The target is a thioredoxin fold domain-containing protein from Flammeovirga.

Target sequence: MFTLPTKLIQLRNNNHLREILDNNQKVILDFSTDWCPPCRVMEGTIANLTFELEGKAIVVKVDPEKFKDIADQYKIKGIPYFVGVVDNIESGRAHGIVPIQQLKNMINE

Starting minibinder: SEEEAIAEAFRSIMNAIAYNIAQNDDKMLEKVLNSEEFKQLIEAFKQNKKLAKRLLKEGFKEFSEKLKSEPEAEKKIKKLKEVIKLMEKLAQ

This is the structural model for those sequences.
């Protein structure tokens, strides 16, 4: 199957999330969809965040409609919603259209 | 499909480019343009020049519209055009 790499990771399944969290000290979960207008506004911020965090943290896009159990576990209400996780412990969260530094602050970057 | 994968990678790269043009962050823009993701996108463009031309035309239109609301919009759109031309040259 033809693929091209992207820095923003798309969540594939629940085991994939466990693998990401177990293998990366700092993770940002991006609960968003492609057809959500404020999520689309944040696309530039998130794309650049992945480049700024290279080698330091992983950014994972989680579609809350596909992964309702994960969204419920994190108590996601509304999108876009961002959750920082450091050493498998939630370290911060942000909701809506926010500046890139606020997202970095969630994981002490 | 192959076209969808190329379009998605292109959109990701263009979002990072436009963001850094909007922020006047030339150092970060350079990092994006030197990334493995950018390099592989250019290689894919070389292998599908018709798709590359279409995506670059559509991308310039879309992201120049986003930059119109920025301070110094004319300068930033000119810089976006320069990056688009660089991508066209690299994809030949």
């Amino acid at each position: 199957m033809f693929t091209l790499p992207t820095k923003l990771i798309q969540l594939r399944n629940n085991n994939h999330l466990r693998e990401i969290l177990d293998n990366n000290q700092k993770v940002i979960l991006d609960f968003s969809t492609d057809w959500c207008p404020p999520c689309r506004v944040m696309e530039g911020t998130i794309a650049n965040l992945t480049f700024e965090l290279e080698g330091k943290a992983i950014v994972v896009k989680v579609d809350p409609e596909k992964f309702k159990d994960i969204a419920d576990q994190y108590k996601i209400k509304g999108i876009p919603y961002f959750v920082g996780v450091v050493d498998n412990i939630e370290s911060g969260r942000a909701h809506g259209i926010v500046p890139i530094q606020q997202l970095k602050n969630m994981i002490n970057e | 499909s192959e076209e969808e994968a190329i379009a998605e990678a292109f959109r990701s790269i263009m979002n990072a480019i436009a963001y850094n043009i909007a922020q006047n962050d030339d150092k970060m823009l350079e990092k994006v343009l030197n990334s493995e993701e950018f390099k592989q996108l250019i290689e894919a463009f070389k292998q599908n020049k018709k798709l590359a031309k279409r995506l670059l035309k559509e991308g310039f239109k879309e992201f120049s519209e986003k930059l119109k609301s920025e301070p110094e919009a004319e300068k930033k759109i000119k810089k976006l055009k320069e990056v688009i031309k660089l991508m066209e040259k690299l994809a030949q």

Every structure and outcome here is a computed prediction, and none is an experimental measurement.

## Mutant 1: E37N

We begin with the starting design as our reference, and E37N is predicted to weaken binding sharply. E37, in the binder's third helix, rests against target loop residues P5, T6 and K7 and forms a salt bridge with K7. Asparagine is shorter and uncharged, so it cannot keep that bridge, and the mutant has no reliable placement on the target.

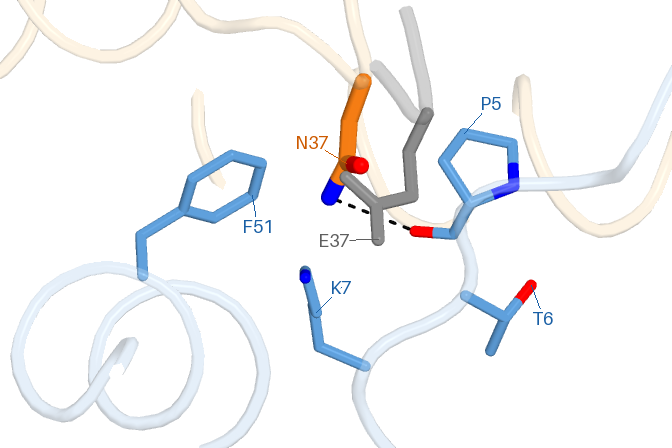
E37N, with the old side chain in gray, the new one in orange, and target P5, T6, K7 and F51 in blue. Only one of the repeated predictions is pictured each time, with dashes for its possible hydrogen bonds; some don't hold up in repeat predictions, and the text doesn't count them.

## Mutant 2: K31M

K31M, in the second helix, is strongly disfavored by the calculation. The lysine donates a hydrogen bond to the backbone of target F51. Methionine has similar reach but no side-chain donor, which may be why the bound arrangement becomes uncertain.

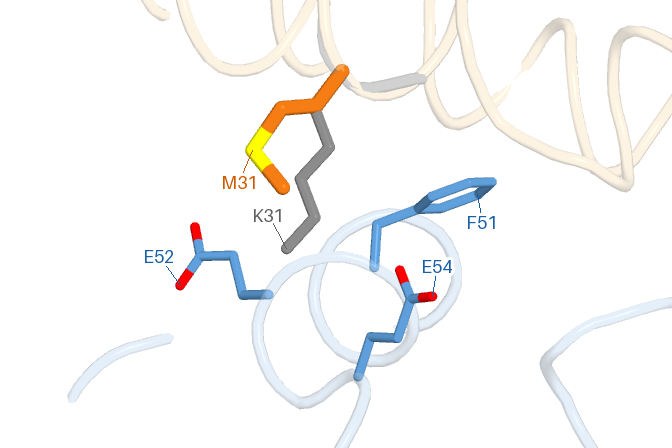
K31M overlaid on the reference pose, near target F51, E52 and E54.

## Mutant 3: E37R

E37R is predicted to diminish binding. The arginine still touches target P5 and K7, reaches F51 and hydrogen-bonds to T50. But the T6 contact and K7 salt bridge disappear, as does the bond from binder K31 to the target backbone. The new contacts apparently do not repay those losses.

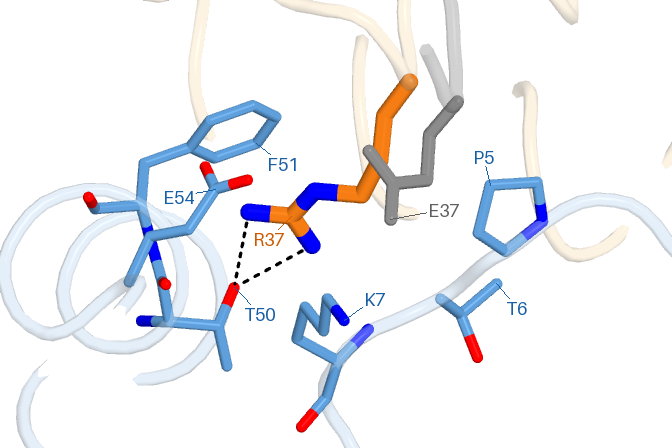
E37R among target P5, T6, K7, T50, F51 and E54.

## Mutant 4: Y19H

In the first helix, Y19H is far inferior by the score. Tyrosine lies across G44, T45 and N48 on a target helix, whereas the smaller histidine keeps only N48. Binder I13 and M28 also lose target F51, and binder A16 loses target A47, suggesting that the larger ring helps seat the surrounding interface.

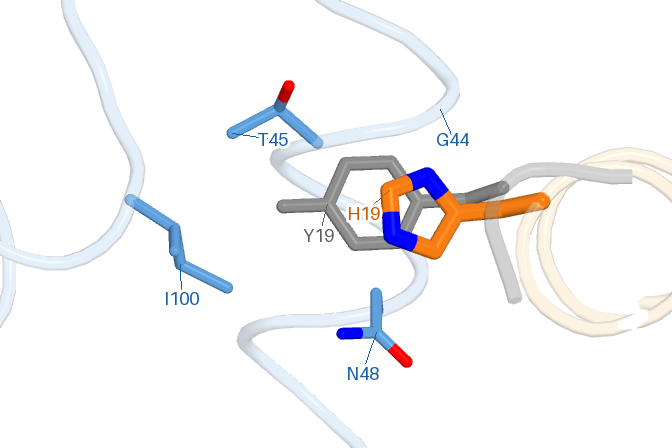
Y19H beside target G44, T45, N48 and I100.

## Mutant 5: N20W

N20W is predicted to be highly deleterious. Binder N20, also in the first helix, hydrogen-bonds to target N48. With tryptophan, no dependable complex emerges, perhaps because the bulky ring cannot reproduce the small amide's bonding geometry.

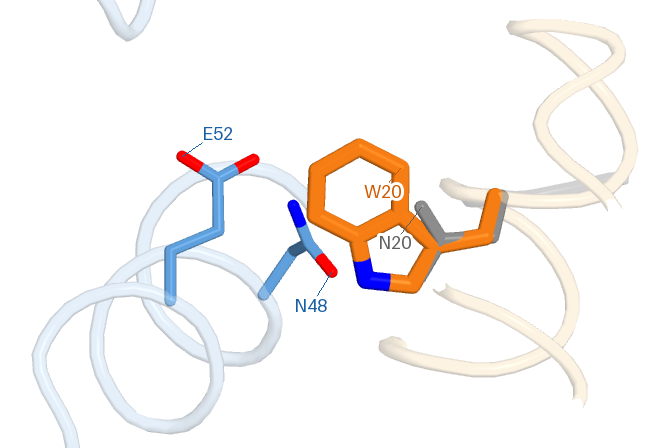
N20W superimposed on the reference pose, with target N48 and E52.

## Mutant 6: A18S

A18S is predicted to be neutral. Neither alanine nor serine makes a lasting target contact from this first-helix position, so the added hydroxyl seems to offer the interface nothing. The reference keeps alanine.

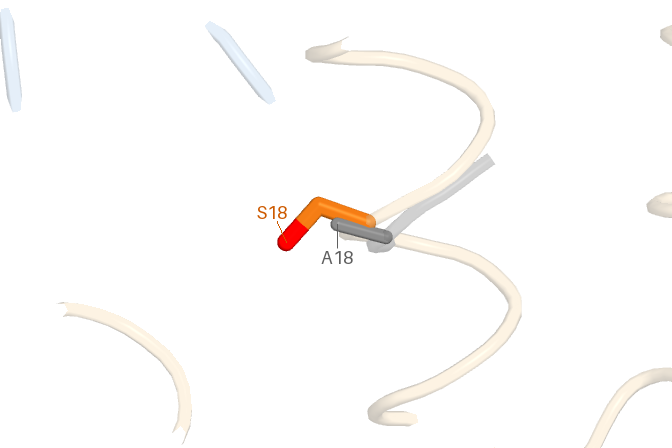
A18S, with no target residue near enough to show.

## Mutant 7: E2Q

The calculation is essentially indifferent to E2Q, at the start of the first helix. Both side chains lie against target F2, a contact that probably depends more on their shared shape than on charge. We keep E2.

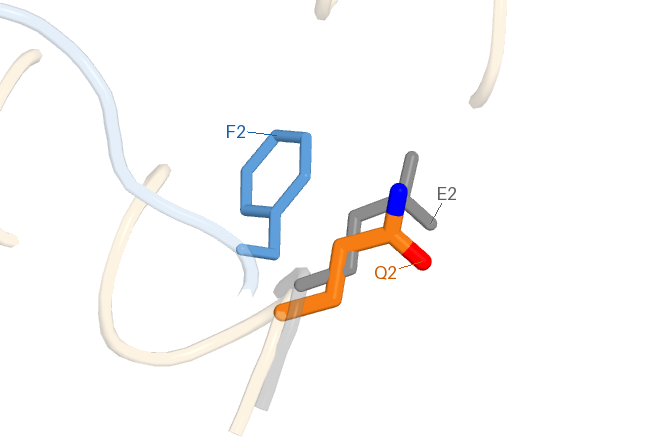
E2Q next to target F2.

## Mutant 8: E37K

E37K is predicted to diminish binding greatly. It puts a positive charge where glutamate pairs with target K7, and the binder's position becomes unclear. Repulsion may contribute, but neutral asparagine also fares badly and arginine suffers less, so the missing carboxylate is the likelier common cause.

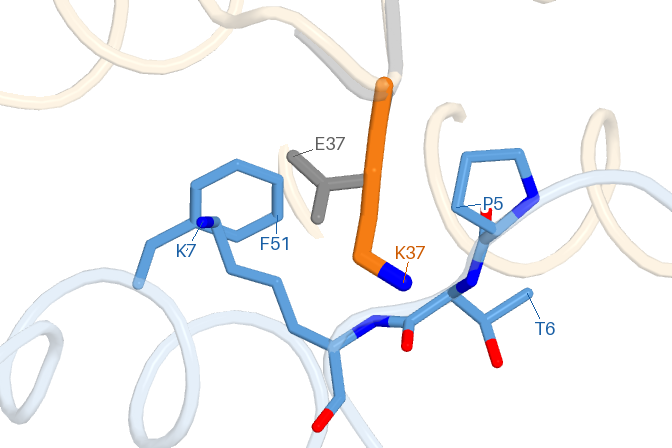
E37K placed on the reference pose, by target P5, T6, K7 and F51.

## Mutant 9: K31F

The calculation heavily disfavors K31F, and it yields no trustworthy bound structure. An aromatic ring might seem a good neighbor for target F51, but the lysine bonds to that residue's backbone, which a phenyl ring cannot do.

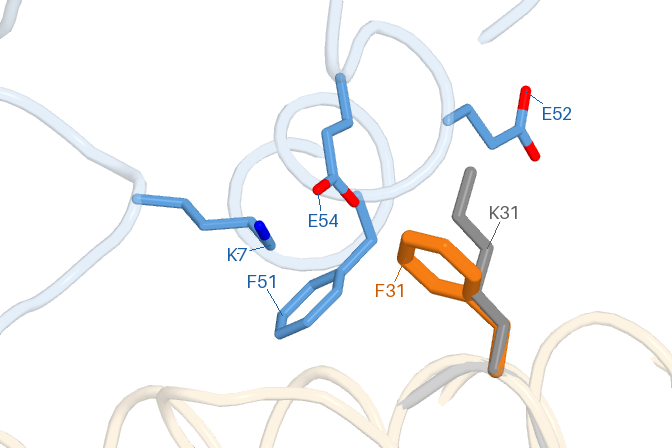
K31F overlaid on the reference pose, with target K7, F51, E52 and E54.

## Mutant 10: N20S

N20S is predicted to weaken binding severely, leaving the docking unresolved. Serine can form hydrogen bonds but may be too short to reach target N48. Taken with tryptophan, this suggests that the position needs asparagine's particular length and shape.

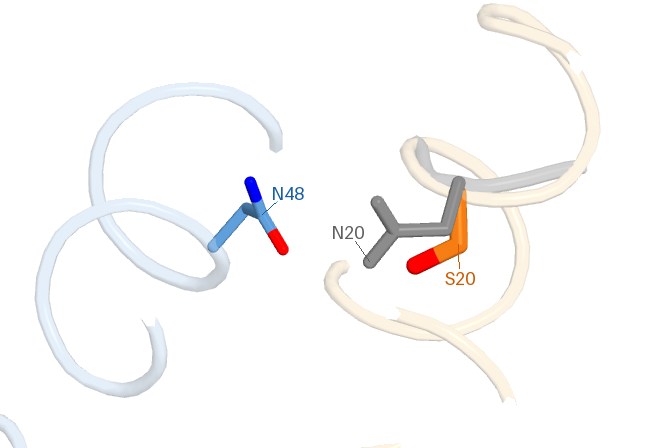
N20S set onto the reference pose, opposite target N48.

## Mutant 11: V32D

V32D, in the second helix, is much inferior by the score. Valine makes a hydrophobic contact with target F51, while the aspartate mutant cannot be placed with confidence. Burying a charge against that ring is probably costly.

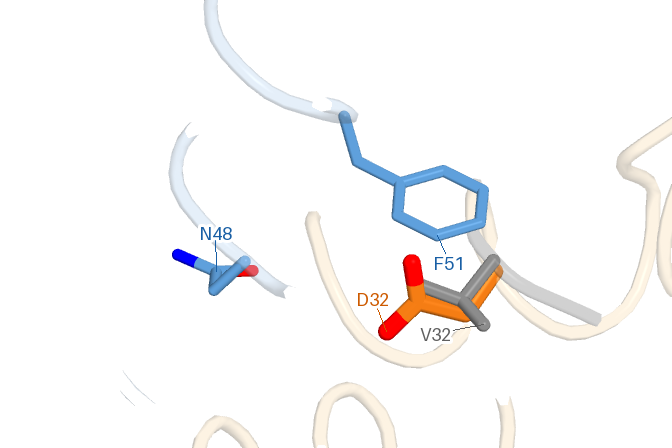
V32D superimposed on the reference pose, near target N48 and F51.

## Mutant 12: K31E

K31E is predicted to be very deleterious. Glutamate loses the bond to the backbone of target F51 and finds no stable partner, and binder M28 slips off F51 too. Like methionine and phenylalanine, it lacks a side-chain donor, and nearby target E52 and E54 may also repel it.

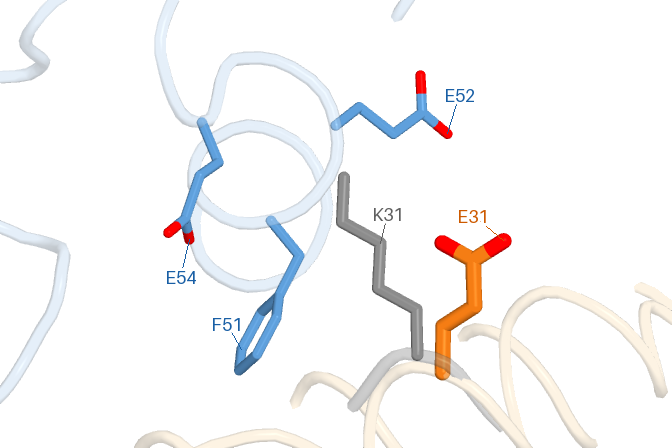
K31E facing target F51, E52 and E54.

## Mutant 13: Q40E

Q40E, in the third helix, leaves predicted binding about the same. Glutamate leans on target P5 just as glutamine does, so the added charge appears to matter little. Our reference is still the starting design.

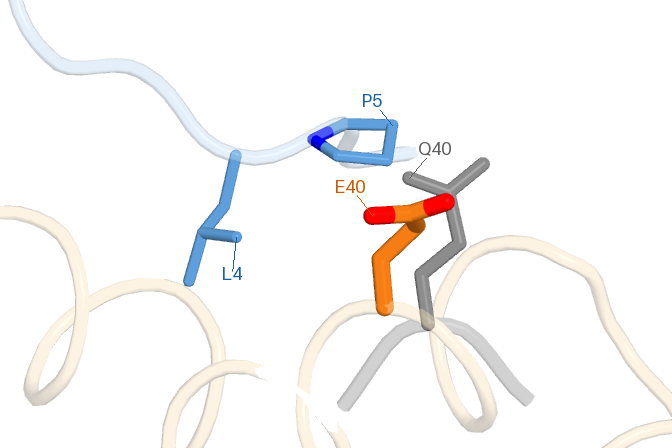
Q40E alongside target L4 and P5.

## Mutant 14: K31R

K31R is predicted to strengthen binding. Arginine preserves the hydrogen bond to the backbone of target F51 and adds a salt bridge with target E54. Its longer side chain and broad guanidinium group plausibly let it serve both partners at once. This mutant becomes the reference.

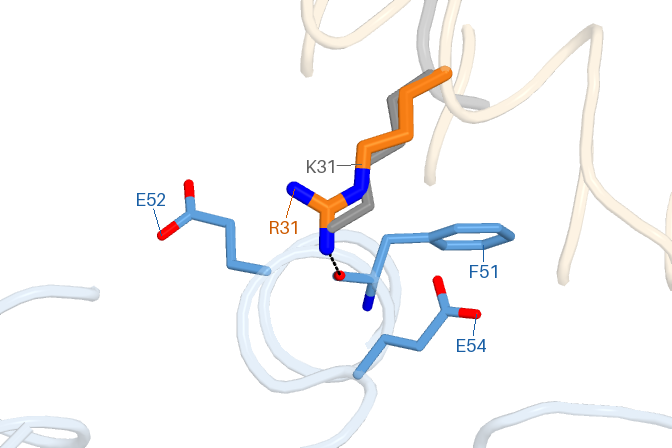
K31R facing target F51, E52 and E54.

## Mutant 15: A16N

A16N is strongly disfavored against the new reference. This first-helix alanine tucks its methyl group against target A47 and F51. Asparagine gives no well-defined complex, probably because it brings extra bulk and polarity into a tight, nonpolar spot.

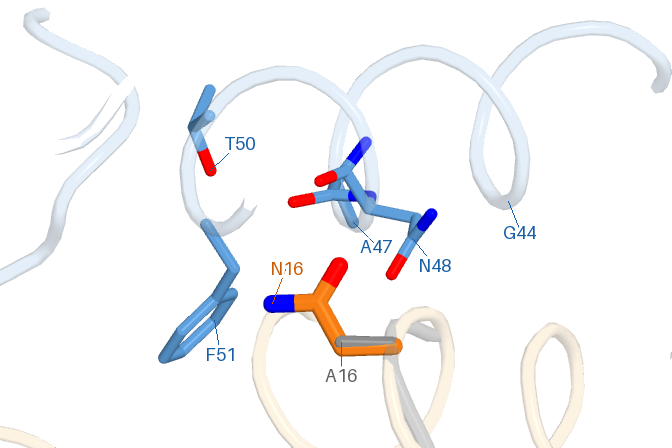
A16N placed on the reference pose, among target G44, A47, N48, T50 and F51.

## Mutant 16: A16I

A16I is predicted to diminish binding steeply. Isoleucine keeps target A47 and F51 and adds N48, but contacts shift elsewhere. Binder R31 now rests on target F51 without its hydrogen bond, binder I6 loses target L4, and binder E8 loses a hydrogen bond to target Q10. Binder A44 gains target F2, while binder E37 approaches the like charge of target E54. Even nonpolar bulk here seems to push the partners out of alignment.

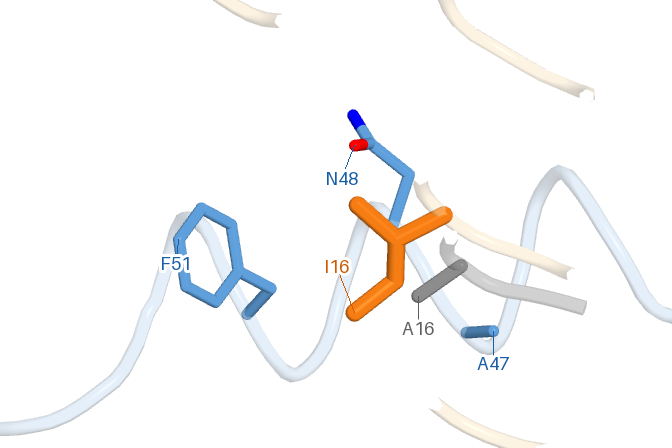
A16I against target A47, N48 and F51.

## Mutant 17: E37N with R31

E37N, now on the K31R background, is again predicted to be highly deleterious. The charge that pairs with target K7 is gone, and no convincing binding mode is found. The extra salt bridge from binder R31 apparently cannot stand in for it.

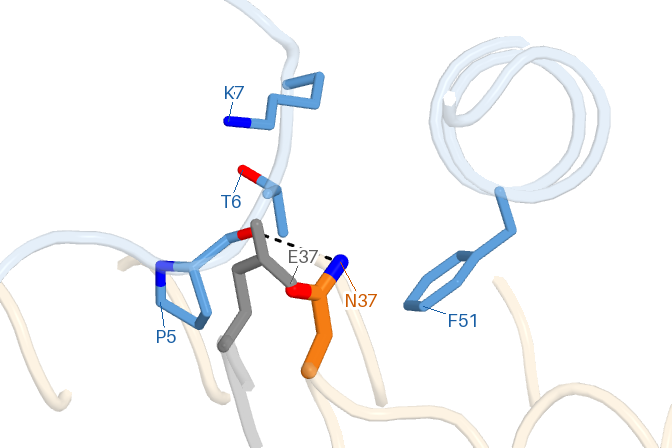
E37N near target P5, T6, K7 and F51.

## Mutant 18: S12F

S12F, in the first helix, is predicted to boost binding. Serine only grazes target A47, whereas phenylalanine reaches T6, K7 and L8 in the target's loop and A47 and F51 on its helix. Filling this space likely outweighs the contact lost between binder M28 and target F51. S12F joins K31R in the reference.

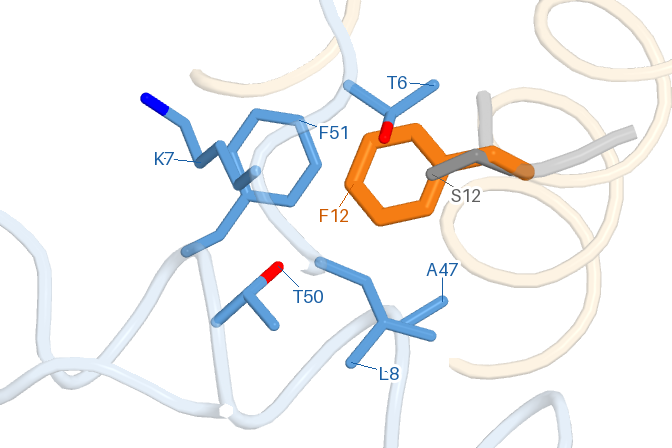
S12F among target T6, K7, L8, A47, T50 and F51.

## Mutant 19: F12L

F12L is roughly level with the reference by the score. Leucine holds target T6, L8 and A47 but gives up K7 and F51. Binder M28 regains target F51, while binder R31 loses its bridge to target E54. A sizeable hydrophobic group seems sufficient here, aromatic or not. The reference keeps F12.

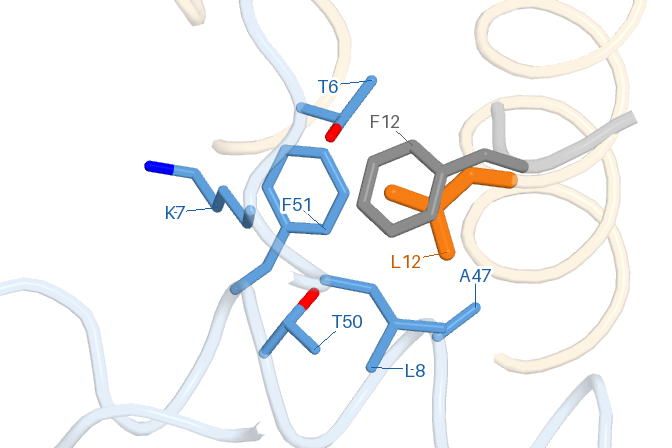
F12L among target T6, K7, L8, A47, T50 and F51.

## What the target wants

The best design overall is S12F/K31R, which the calculation favors over the start by a wide margin.

Final sequence: SEEEAIAEAFRFIMNAIAYNIAQNDDKMLERVLNSEEFKQLIEAFKQNKKLAKRLLKEGFKEFSEKLKSEPEAEKKIKKLKEVIKLMEKLAQ

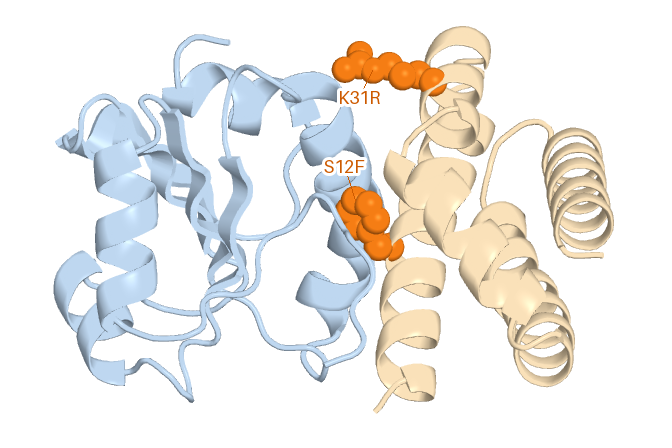
The final complex, with the target in pale blue, the binder in pale orange, and the S12F/K31R side chains as orange spheres.

The predictions favor a binder that covers target A47 and F51 with nonpolar side chains of well-matched size. On the binder, that means phenylalanine or leucine at 12, a small alanine at 16 and valine at 32, with tyrosine at 19 extending the cover along the target helix.

Around that patch, they favor specific polar partners: asparagine at 20 for target N48, glutamate at 37 for target K7, and a positively charged donor at 31, preferably arginine, for the backbone of target F51 and the side chain of E54.

Binder positions 2, 18 and 40 tolerate the modest mutations tried, without gain. The calculations argue against enlarging 16, trading the tyrosine at 19 for histidine, resizing 20, placing an acid at 32, or removing the donor at 31 or the negative charge at 37.